# Mutations in a minibinder against a Lachnospiraceae DUF3848 protein

The target is a DUF3848 domain-containing protein from Lachnospiraceae.

Target sequence: MKEHFLDRLYGEYQAFRASVLGCPSAEIFDRCYEIDAVSNFYEILVEKAEVLSEDILGTLLQHKGILSNLYEVWLKKYDSSYSEMQQHVEEEIQKFVKE

Starting binder sequence: SRLYARARRHALVLLFVAQRAARESKNPGNRAELERAAEAAQRVLRILSEVPEEEIDLEEVLARLGRYFKKIILIHREDNQ

Folding the sequences together gives this model.
Amino acid sequence: MKEHFLDRLYGEYQAFRASVLGCPSAEIFDRCYEIDAVSNFYEILVEKAEVLSEDILGTLLQHKGILSNLYEVWLKKYDSSYSEMQQHVEEEIQKFVKE
Amino acid sequence: SRLYARARRHALVLLFVAQRAARESKNPGNRAELERAAEAAQRVLRILSEVPEEEIDLEEVLARLGRYFKKIILIHREDNQ
């Protein structure tokens, strides 16, 4: 269900922000790329939730840490453009659905 | 523009982090990669300051910076294990 998924996603994003804001200033500066990437993935997923079926949303709700997973897998990919971030999200959703 | 500001921010962070990590690295291969990342960041900063924004492929610049960031982040994780 879309509202439940968005609530869980918002909670994960806020936990990420809290963990960053708890770091010393120098560490926050160093995490600029991570902060930007995770924030982009969050916004992409919010948009995707508008068009994903209830069955897919229910499957995604069985997996905690979707933003963390997206970022960790993203770090190992060569392509780093914004357009590849959107494709990356689509590919990872399809992997979760196949499970 | 938003892409220009993002590219400049990423290049500044990459330069600072890569230079610091290169000075501290004891692994010659990692040091060489970190030095290449710092050099790439310096080149991006020069391009951003000298070339009109409309002539810069900002998405390609950001993608290139991102590839260096991914390498540096993974190197840093290995060093902290």
């Amino acid at each position: 269900m879309k509202e439940h998924f968005l609530d869980r996603l918002y909670g994960e994003y806020q936990a990420f922000r809290a963990s960053v804001l708890g770091c010393p200033s120098a560490e926050i500066f160093d995490r600029c790329y991570e902060i930007d990437a995770v924030s982009n993935f969050y916004e992409i997923l919010v948009e995707k939730a508008e068009v994903l079926s209830e069955d897919i949303l229910g499957t995604l709700l069985q997996h905690k840490g979707i933003l963390s997973n997206l970022y960790e897998v993203w770090l190992k990919k060569y392509d780093s453009s914004y357009s590849e971030m959107q494709q990356h999200v689509e590919e990872e959703i399809q992997k979760f659905v196949k499970e | 523009s938003r892409l220009y500001a993002r590219a400049r921010r990423h290049a500044l962070v990459l330069l600072f982090v890569a230079q610091r990590a290169a000075r501290e690295s004891k692994n010659p291969g990692n040091r060489a990669e970190l030095e290449r990342a710092a050099e790439a960041a310096q080149r991006v900063l020069r391009i951003l300051s000298e070339v009109p924004e409309e002539e810069i492929d900002l998405e390609e610049v950001l993608a290139r910076l991102g590839r260096y960031f991914k390498k540096i982040i993974l190197i840093h994780r290995e060093d902290n294990q």

All structures and effects on binding described here are computed, and none has been measured.

## Helix 1 and the target's Phe29, Asp30 and Cys32

Round 1. What happens when binder helix 1 takes two mutations, valine 13 to serine and arginine 20 to lysine?

Result: The variant is inferior to the starting design by the score. Originally, Val13 rests against target Phe29 and Cys32, while Arg20 forms a salt bridge with target Asp30. The variant has no reliably predicted binding arrangement, and this round alone cannot say which mutation is responsible. The starting design remains the current lead.

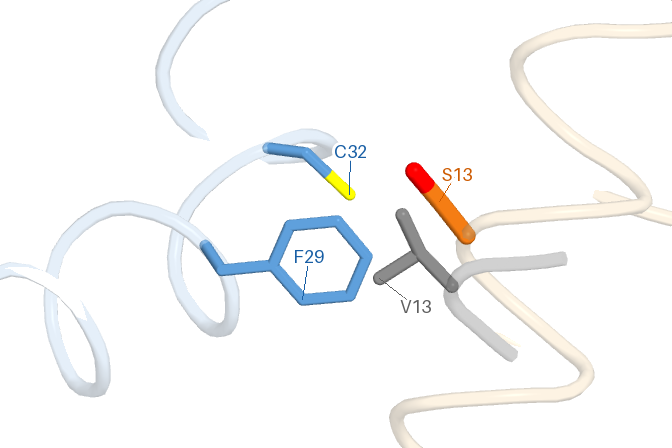
Valine 13 to serine near target Phe29 and Cys32, with the old side chain in gray, the new one in orange and target residues in blue. Dashes in these pictures mark polar contacts in a single prediction; only those that persist from model to model count as bonds in the text.

Round 2. How does the binder fare with arginine 9 to isoleucine and arginine 20 to isoleucine, both in helix 1?

Result: The pair is predicted to be tolerated, with about the same standing as the current lead, and is not kept. Position 9 only grazes target Cys32 with either side chain. Ile20 gives up the salt bridge to target Asp30 and finds no lasting partner, which suggests that this design can manage without that bridge.

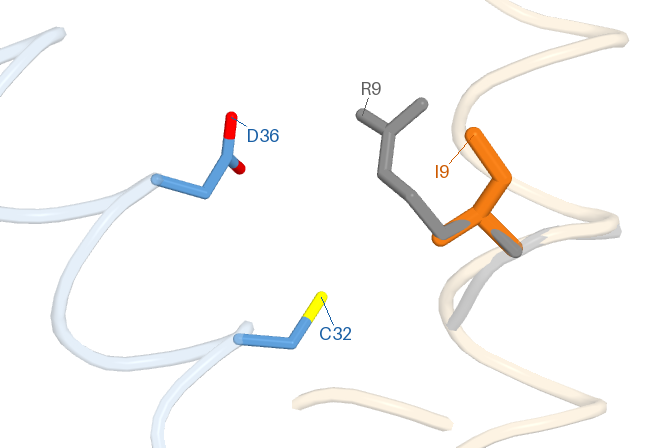
Arginine 9 to isoleucine, shown with target Cys32 and Asp36.

Round 3. What does arginine 20 to lysine do by itself?

Result: This mutation is predicted to be damaging and is set aside. Lysine keeps the positive charge that paired with target Asp30, yet the binder can no longer be placed with confidence. Since the variant carrying uncharged isoleucine here is tolerated, a lost salt bridge is not a sufficient reason, and the contacts leave the outcome unexplained.

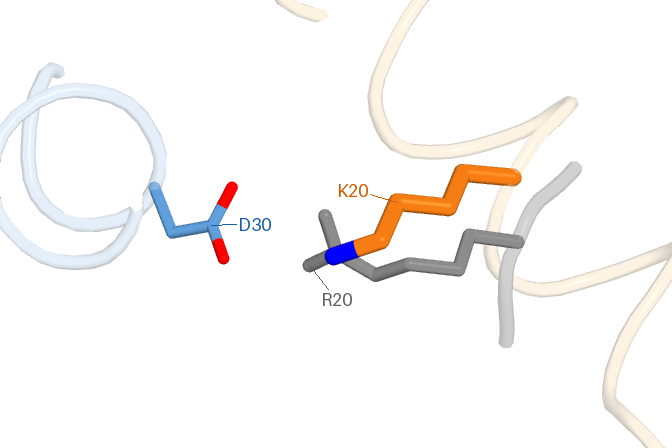
Arginine 20 to lysine beside target Asp30.

Round 4. And what does valine 13 to serine do by itself?

Result: The variant is about level by the score, so the current lead stays. Ser13 loses valine's contact with target Cys32, but still touches target Phe29 and forms a hydrogen bond to its backbone. Binder Arg9 also gains a salt bridge to target Asp36. These polar contacts may offset the lost packing. Together with round 3, this points to the lysine as the liability in round 1.

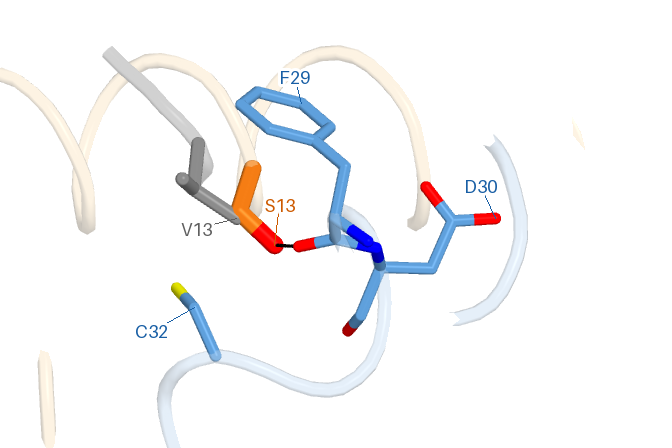
Valine 13 to serine, with target Phe29, Asp30 and Cys32.

## Helix 3 and the target's stretch from Trp74 to Ser80

Round 5. What follows from changing arginine 67 to proline in binder helix 3?

Result: The variant is far inferior by the score and is dropped. Arg67 lies against Tyr78 in a target loop and hydrogen bonds to it, whereas the proline variant has no dependable placement. Proline cannot donate that bond and tends to distort helices, so both the contact and the local fold may suffer.

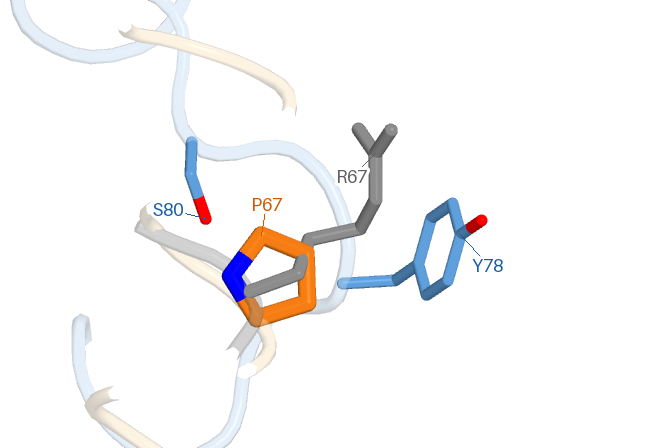
Arginine 67 to proline, overlaid on the current lead's pose near target Tyr78 and Ser80.

Round 6. What is the effect of valine 13 to glutamate in helix 1, combined with arginine 67 to lysine?

Result: The combination is predicted to be highly damaging and is not kept. The modelled complex becomes uncertain. Glutamate brings a charge to where valine met the nonpolar target Phe29 and Cys32, and lysine lacks the flat guanidinium group that may suit target Tyr78. Either change could account for the loss.

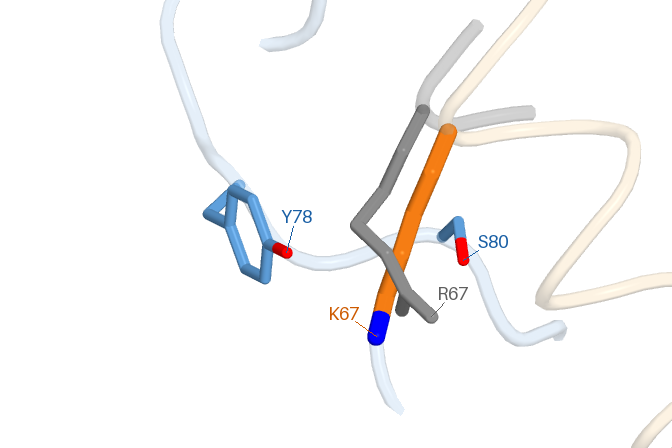
Arginine 67 to lysine, shown with target Tyr78 and Ser80.

Round 7. How does helix 3 respond to isoleucine 73 to alanine?

Result: By the score, this variant is far inferior, and Ile73 stays. Isoleucine makes a hydrophobic contact with Leu75 on a target helix. With alanine, no convincing complex emerges, probably because a lone methyl group cannot fill the same space.

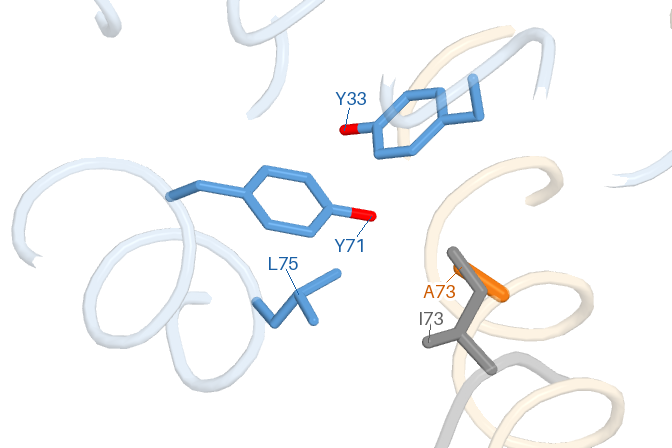
Isoleucine 73 to alanine among target Tyr33, Tyr71 and Leu75.

Round 8. One helical turn away, what comes of lysine 70 to glutamine?

Result: The mutation is predicted to be severely damaging and is discarded. Lys70 lies along target Trp74 and Leu75, and hydrogen bonds to target Ser80 and the backbone of target Trp74, Lys77 and Asp79. Its charged tip suits a cluster of backbone oxygens. Glutamine is shorter and neutral, which may explain why this variant finds no well-defined position on the target.

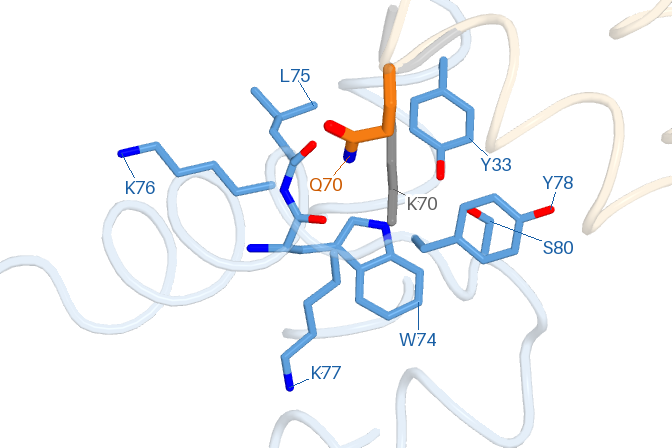
Lysine 70 to glutamine, overlaid on the current lead's pose near target Tyr33, Trp74, Leu75, Lys77 and Ser80.

Round 9. Where do arginine 20 to threonine and lysine 70 to leucine leave the binder?

Result: They leave it far inferior by the score, and neither is kept. Its placement is too uncertain to assign new contacts. Threonine cannot form the salt bridge with target Asp30, and leucine's side chain offers no hydrogen bonds to the target loop. Rounds 2 and 8 make position 70 the likelier cause, though this pair does not isolate it.

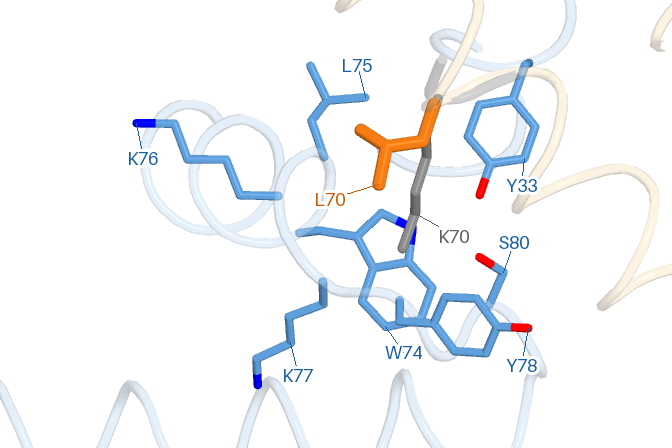
Lysine 70 to leucine, superimposed on the current lead's pose with target Tyr33, Trp74, Leu75, Lys77 and Ser80.

Round 10. What if helix 3 carries both arginine 67 to leucine and isoleucine 73 to asparagine?

Result: The pair is predicted to be very damaging, so the starting design is still the current lead. No trustworthy binding arrangement is found. Leucine removes the group that hydrogen bonds to target Tyr78, while asparagine presents a polar amide to the hydrophobic target Leu75. Both are plausible mismatches, and their shares are unknown.

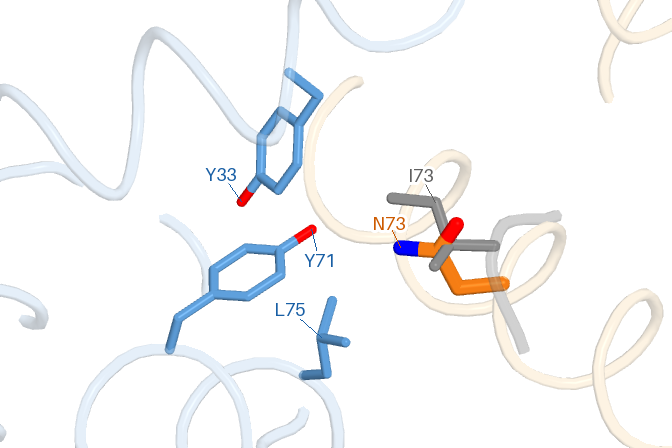
Isoleucine 73 to asparagine, overlaid on the current lead's pose beside target Tyr33, Tyr71 and Leu75.

## The target's Phe29–Asp30 patch and Lys77–Ser80 loop

Round 11. What happens in helix 1 with arginine 20 to lysine and alanine 21 to tryptophan?

Result: The variant is far superior by the score and becomes the current lead, carrying both mutations forward. Ala21 had no stable contact, but Trp21 reaches target Asp30, and Lys20 both rests against that aspartate and forms a salt bridge with it. Binder Val17 shifts from target Asp30 to Phe29, while binder His10 and Val13 lose their contacts with target Asp36 and Cys32, respectively.

Lysine alone is inferior in round 3, so the tryptophan makes the difference. Its broad ring may add contact surface and steady the neighboring charge pair. Whether it would help as much beside arginine is untested.

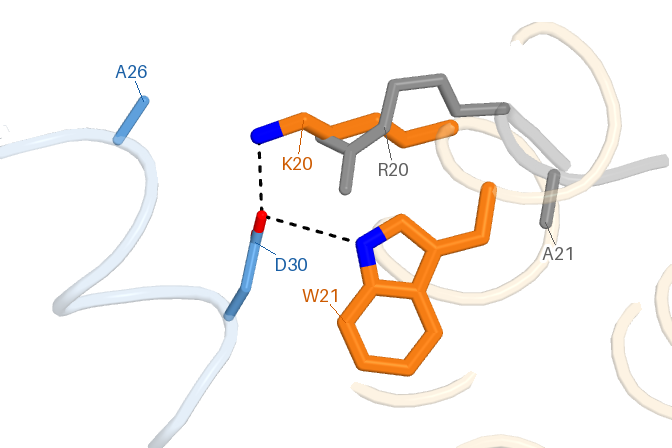
Arginine 20 to lysine and alanine 21 to tryptophan, with target Ala26 and Asp30.

Round 12. In helix 3 of this lead, what is the effect of lysine 70 to arginine?

Result: The exchange is predicted to be highly damaging, and lysine is retained. Here Lys70 fits against target Tyr33, Trp74 and Leu75 while bonding to the backbone of target Trp74, Lys77 and Asp79. Arginine preserves the charge but yields no reliable complex. The site appears to select for shape too, favoring a compact ammonium tip over a wide, flat one.

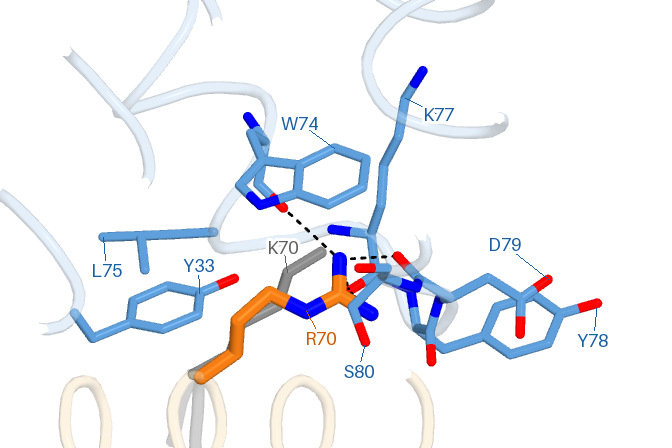
Lysine 70 to arginine, with target Tyr33, Trp74, Leu75 and the loop from Lys77 to Ser80.

Round 13. How does valine 13 to serine fare now that the binder has Lys20 and Trp21?

Result: It is predicted to be advantageous and joins the current lead. Serine touches target Phe29 just as valine did, and binder Phe69 in helix 3 gains a contact with target Cys32. The same mutation makes little difference in round 4. One possible reason is that valine has by now lost its own contact with Cys32, so replacing it costs less.

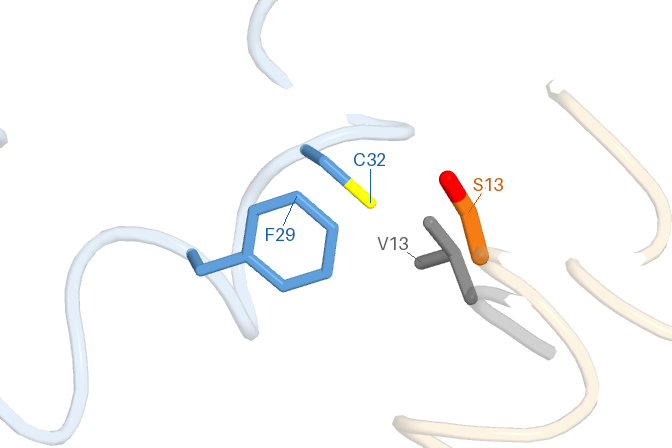
Valine 13 to serine next to target Phe29 and Cys32.

Round 14. One turn farther along helix 1, what does valine 17 to asparagine do?

Result: The variant is far inferior by the score and is not adopted. Val17 sits against target Phe29, whereas Asn17 only brushes Phe29 and Asp30. Binder Lys20 loses its packing against Asp30 and its hydrogen bond to the backbone of target Ala26, and binder Phe69 parts from target Cys32. A salt bridge gained between binder Arg6 and target Asp36 does not compensate. A nonpolar side chain at 17 seems to help seat its neighbors.

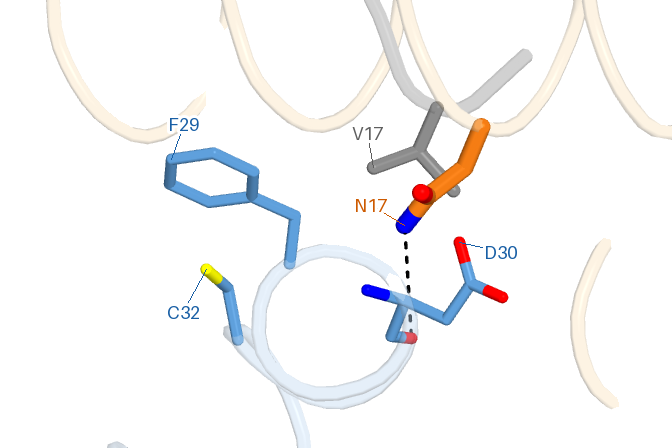
Valine 17 to asparagine, with target Phe29, Asp30 and Cys32.

## Side chains facing the target's Leu75 and Asp30

Round 15. What comes of lysine 70 to valine in binder helix 3?

Result: This mutation is predicted to be severely damaging, and the current lead is unchanged. The variant has no clear placement. Valine is short, lacks a side-chain hydrogen bond donor and is less suited to helices. It presumably cannot replace lysine's reach past target Tyr33, Trp74 and Leu75 to the loop backbone and Ser80.

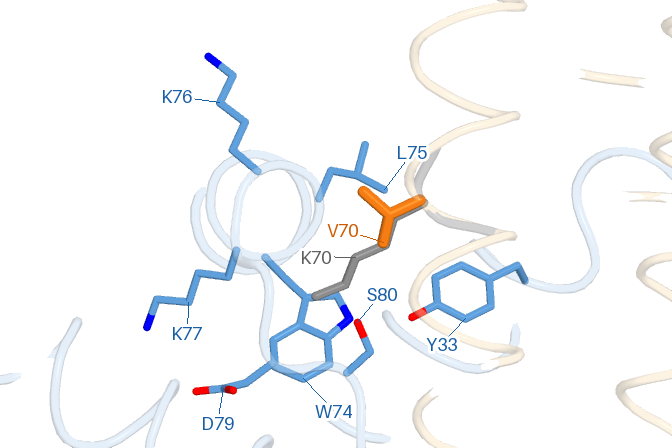
Lysine 70 to valine, overlaid on the current lead's pose near target Tyr33, Trp74, Leu75, Lys77, Asp79 and Ser80.

Round 16. How does the binder respond to lysine 20 to glutamine in helix 1 with leucine 58 to phenylalanine in helix 3?

Result: By the score it is far inferior, and both mutations are dropped. Gln20 holds none of lysine's contacts with target Ala26 and Asp30, although binder Arg6 picks up a salt bridge to target Asp36. Position 58 has no lasting target contact before or after. Losing Lys20 is the more visible explanation, but phenylalanine could also disturb the binder's own fold.

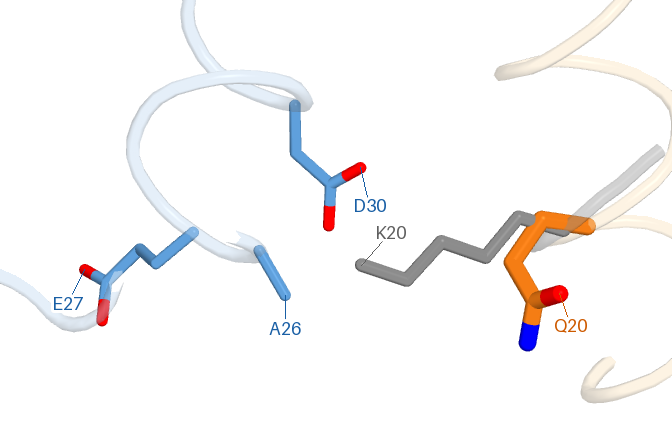
Lysine 20 to glutamine near target Ala26, Glu27 and Asp30.

Round 17. What if helix 3 takes lysine 70 to tryptophan and isoleucine 73 to glycine?

Result: Together they are predicted to be highly damaging and are not carried forward. The binder's position becomes unresolved. A bulky indole is unlikely to reproduce lysine's bonds to the target loop. Glycine removes the side chain that meets target Tyr33 and Leu75 in this lead, and may also loosen the helix.

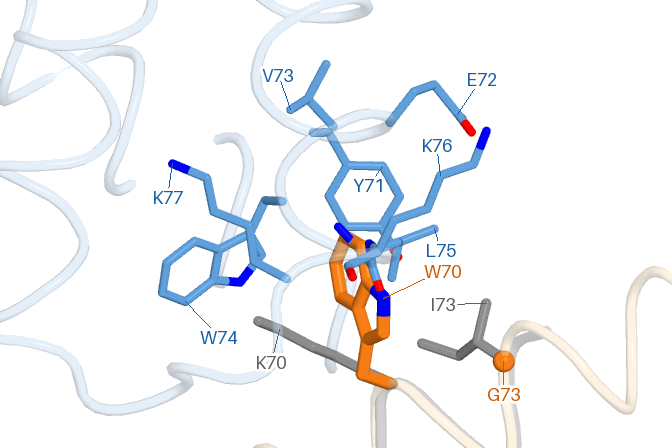
Lysine 70 to tryptophan and isoleucine 73 to glycine, superimposed on the current lead's pose along target Tyr71 to Lys77.

Round 18. What is the outcome of tryptophan 21 to histidine in helix 1 with isoleucine 73 to leucine in helix 3?

Result: The variant is far inferior by the score, so the current lead stands. No dependable complex is predicted. Histidine offers target Asp30 a smaller ring than tryptophan does, and leucine offers target Tyr33 and Leu75 a differently branched shape. Either could spoil the fit, and neither mutation is tested alone.

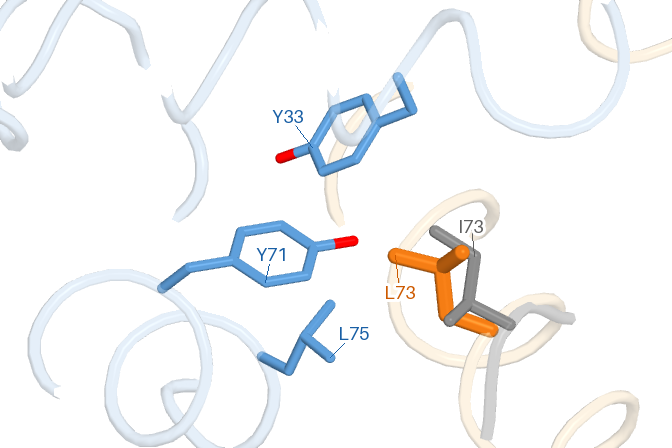
Isoleucine 73 to leucine, overlaid on the current lead's pose with target Tyr33, Tyr71 and Leu75.

## The whole interface

The best design overall comes from round 13 and carries valine 13 to serine, arginine 20 to lysine and alanine 21 to tryptophan. It is far superior to the start by the score, and its interface is predicted with confidence.

Final binder sequence: SRLYARARRHALSLLFVAQKWARESKNPGNRAELERAAEAAQRVLRILSEVPEEEIDLEEVLARLGRYFKKIILIHREDNQ

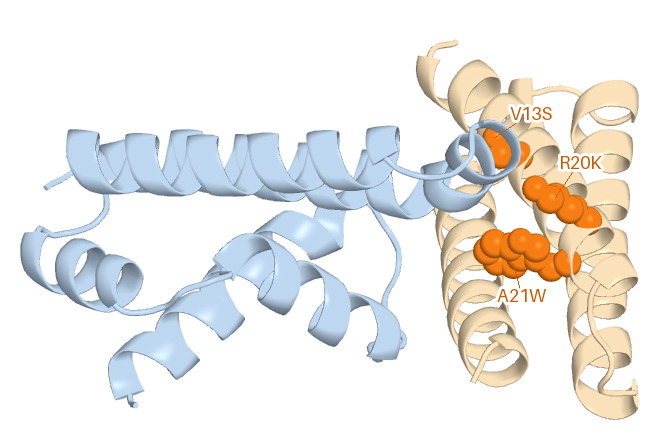
The final complex, with the target in pale blue, the binder in pale orange and the side chains that differ from the start as orange spheres.

On binder helix 1, the predictions favor nonpolar Phe16 and Val17 against target Phe29, with a small serine at 13 beside them, and Lys20 paired with Trp21 at target Asp30. These preferences depend on context, since neither Ser13 nor Lys20 improves the starting design alone.

On helix 3, they favor lysine at 70 to reach the target's loop backbone, arginine at 67 against target Tyr78, and isoleucine at 73 against target Tyr33 and Leu75. Binder Phe69 meets target Cys32 and Tyr33, binder Leu74 meets target Leu75, and binder Arg77 pairs with target Glu72, though these positions, like 16, are never varied.

The predictions argue against asparagine at 17, proline at 67, a trimmed side chain at 73 and every replacement tried at 70. Keeping the charge is no guarantee, as even arginine fails to stand in for Lys70.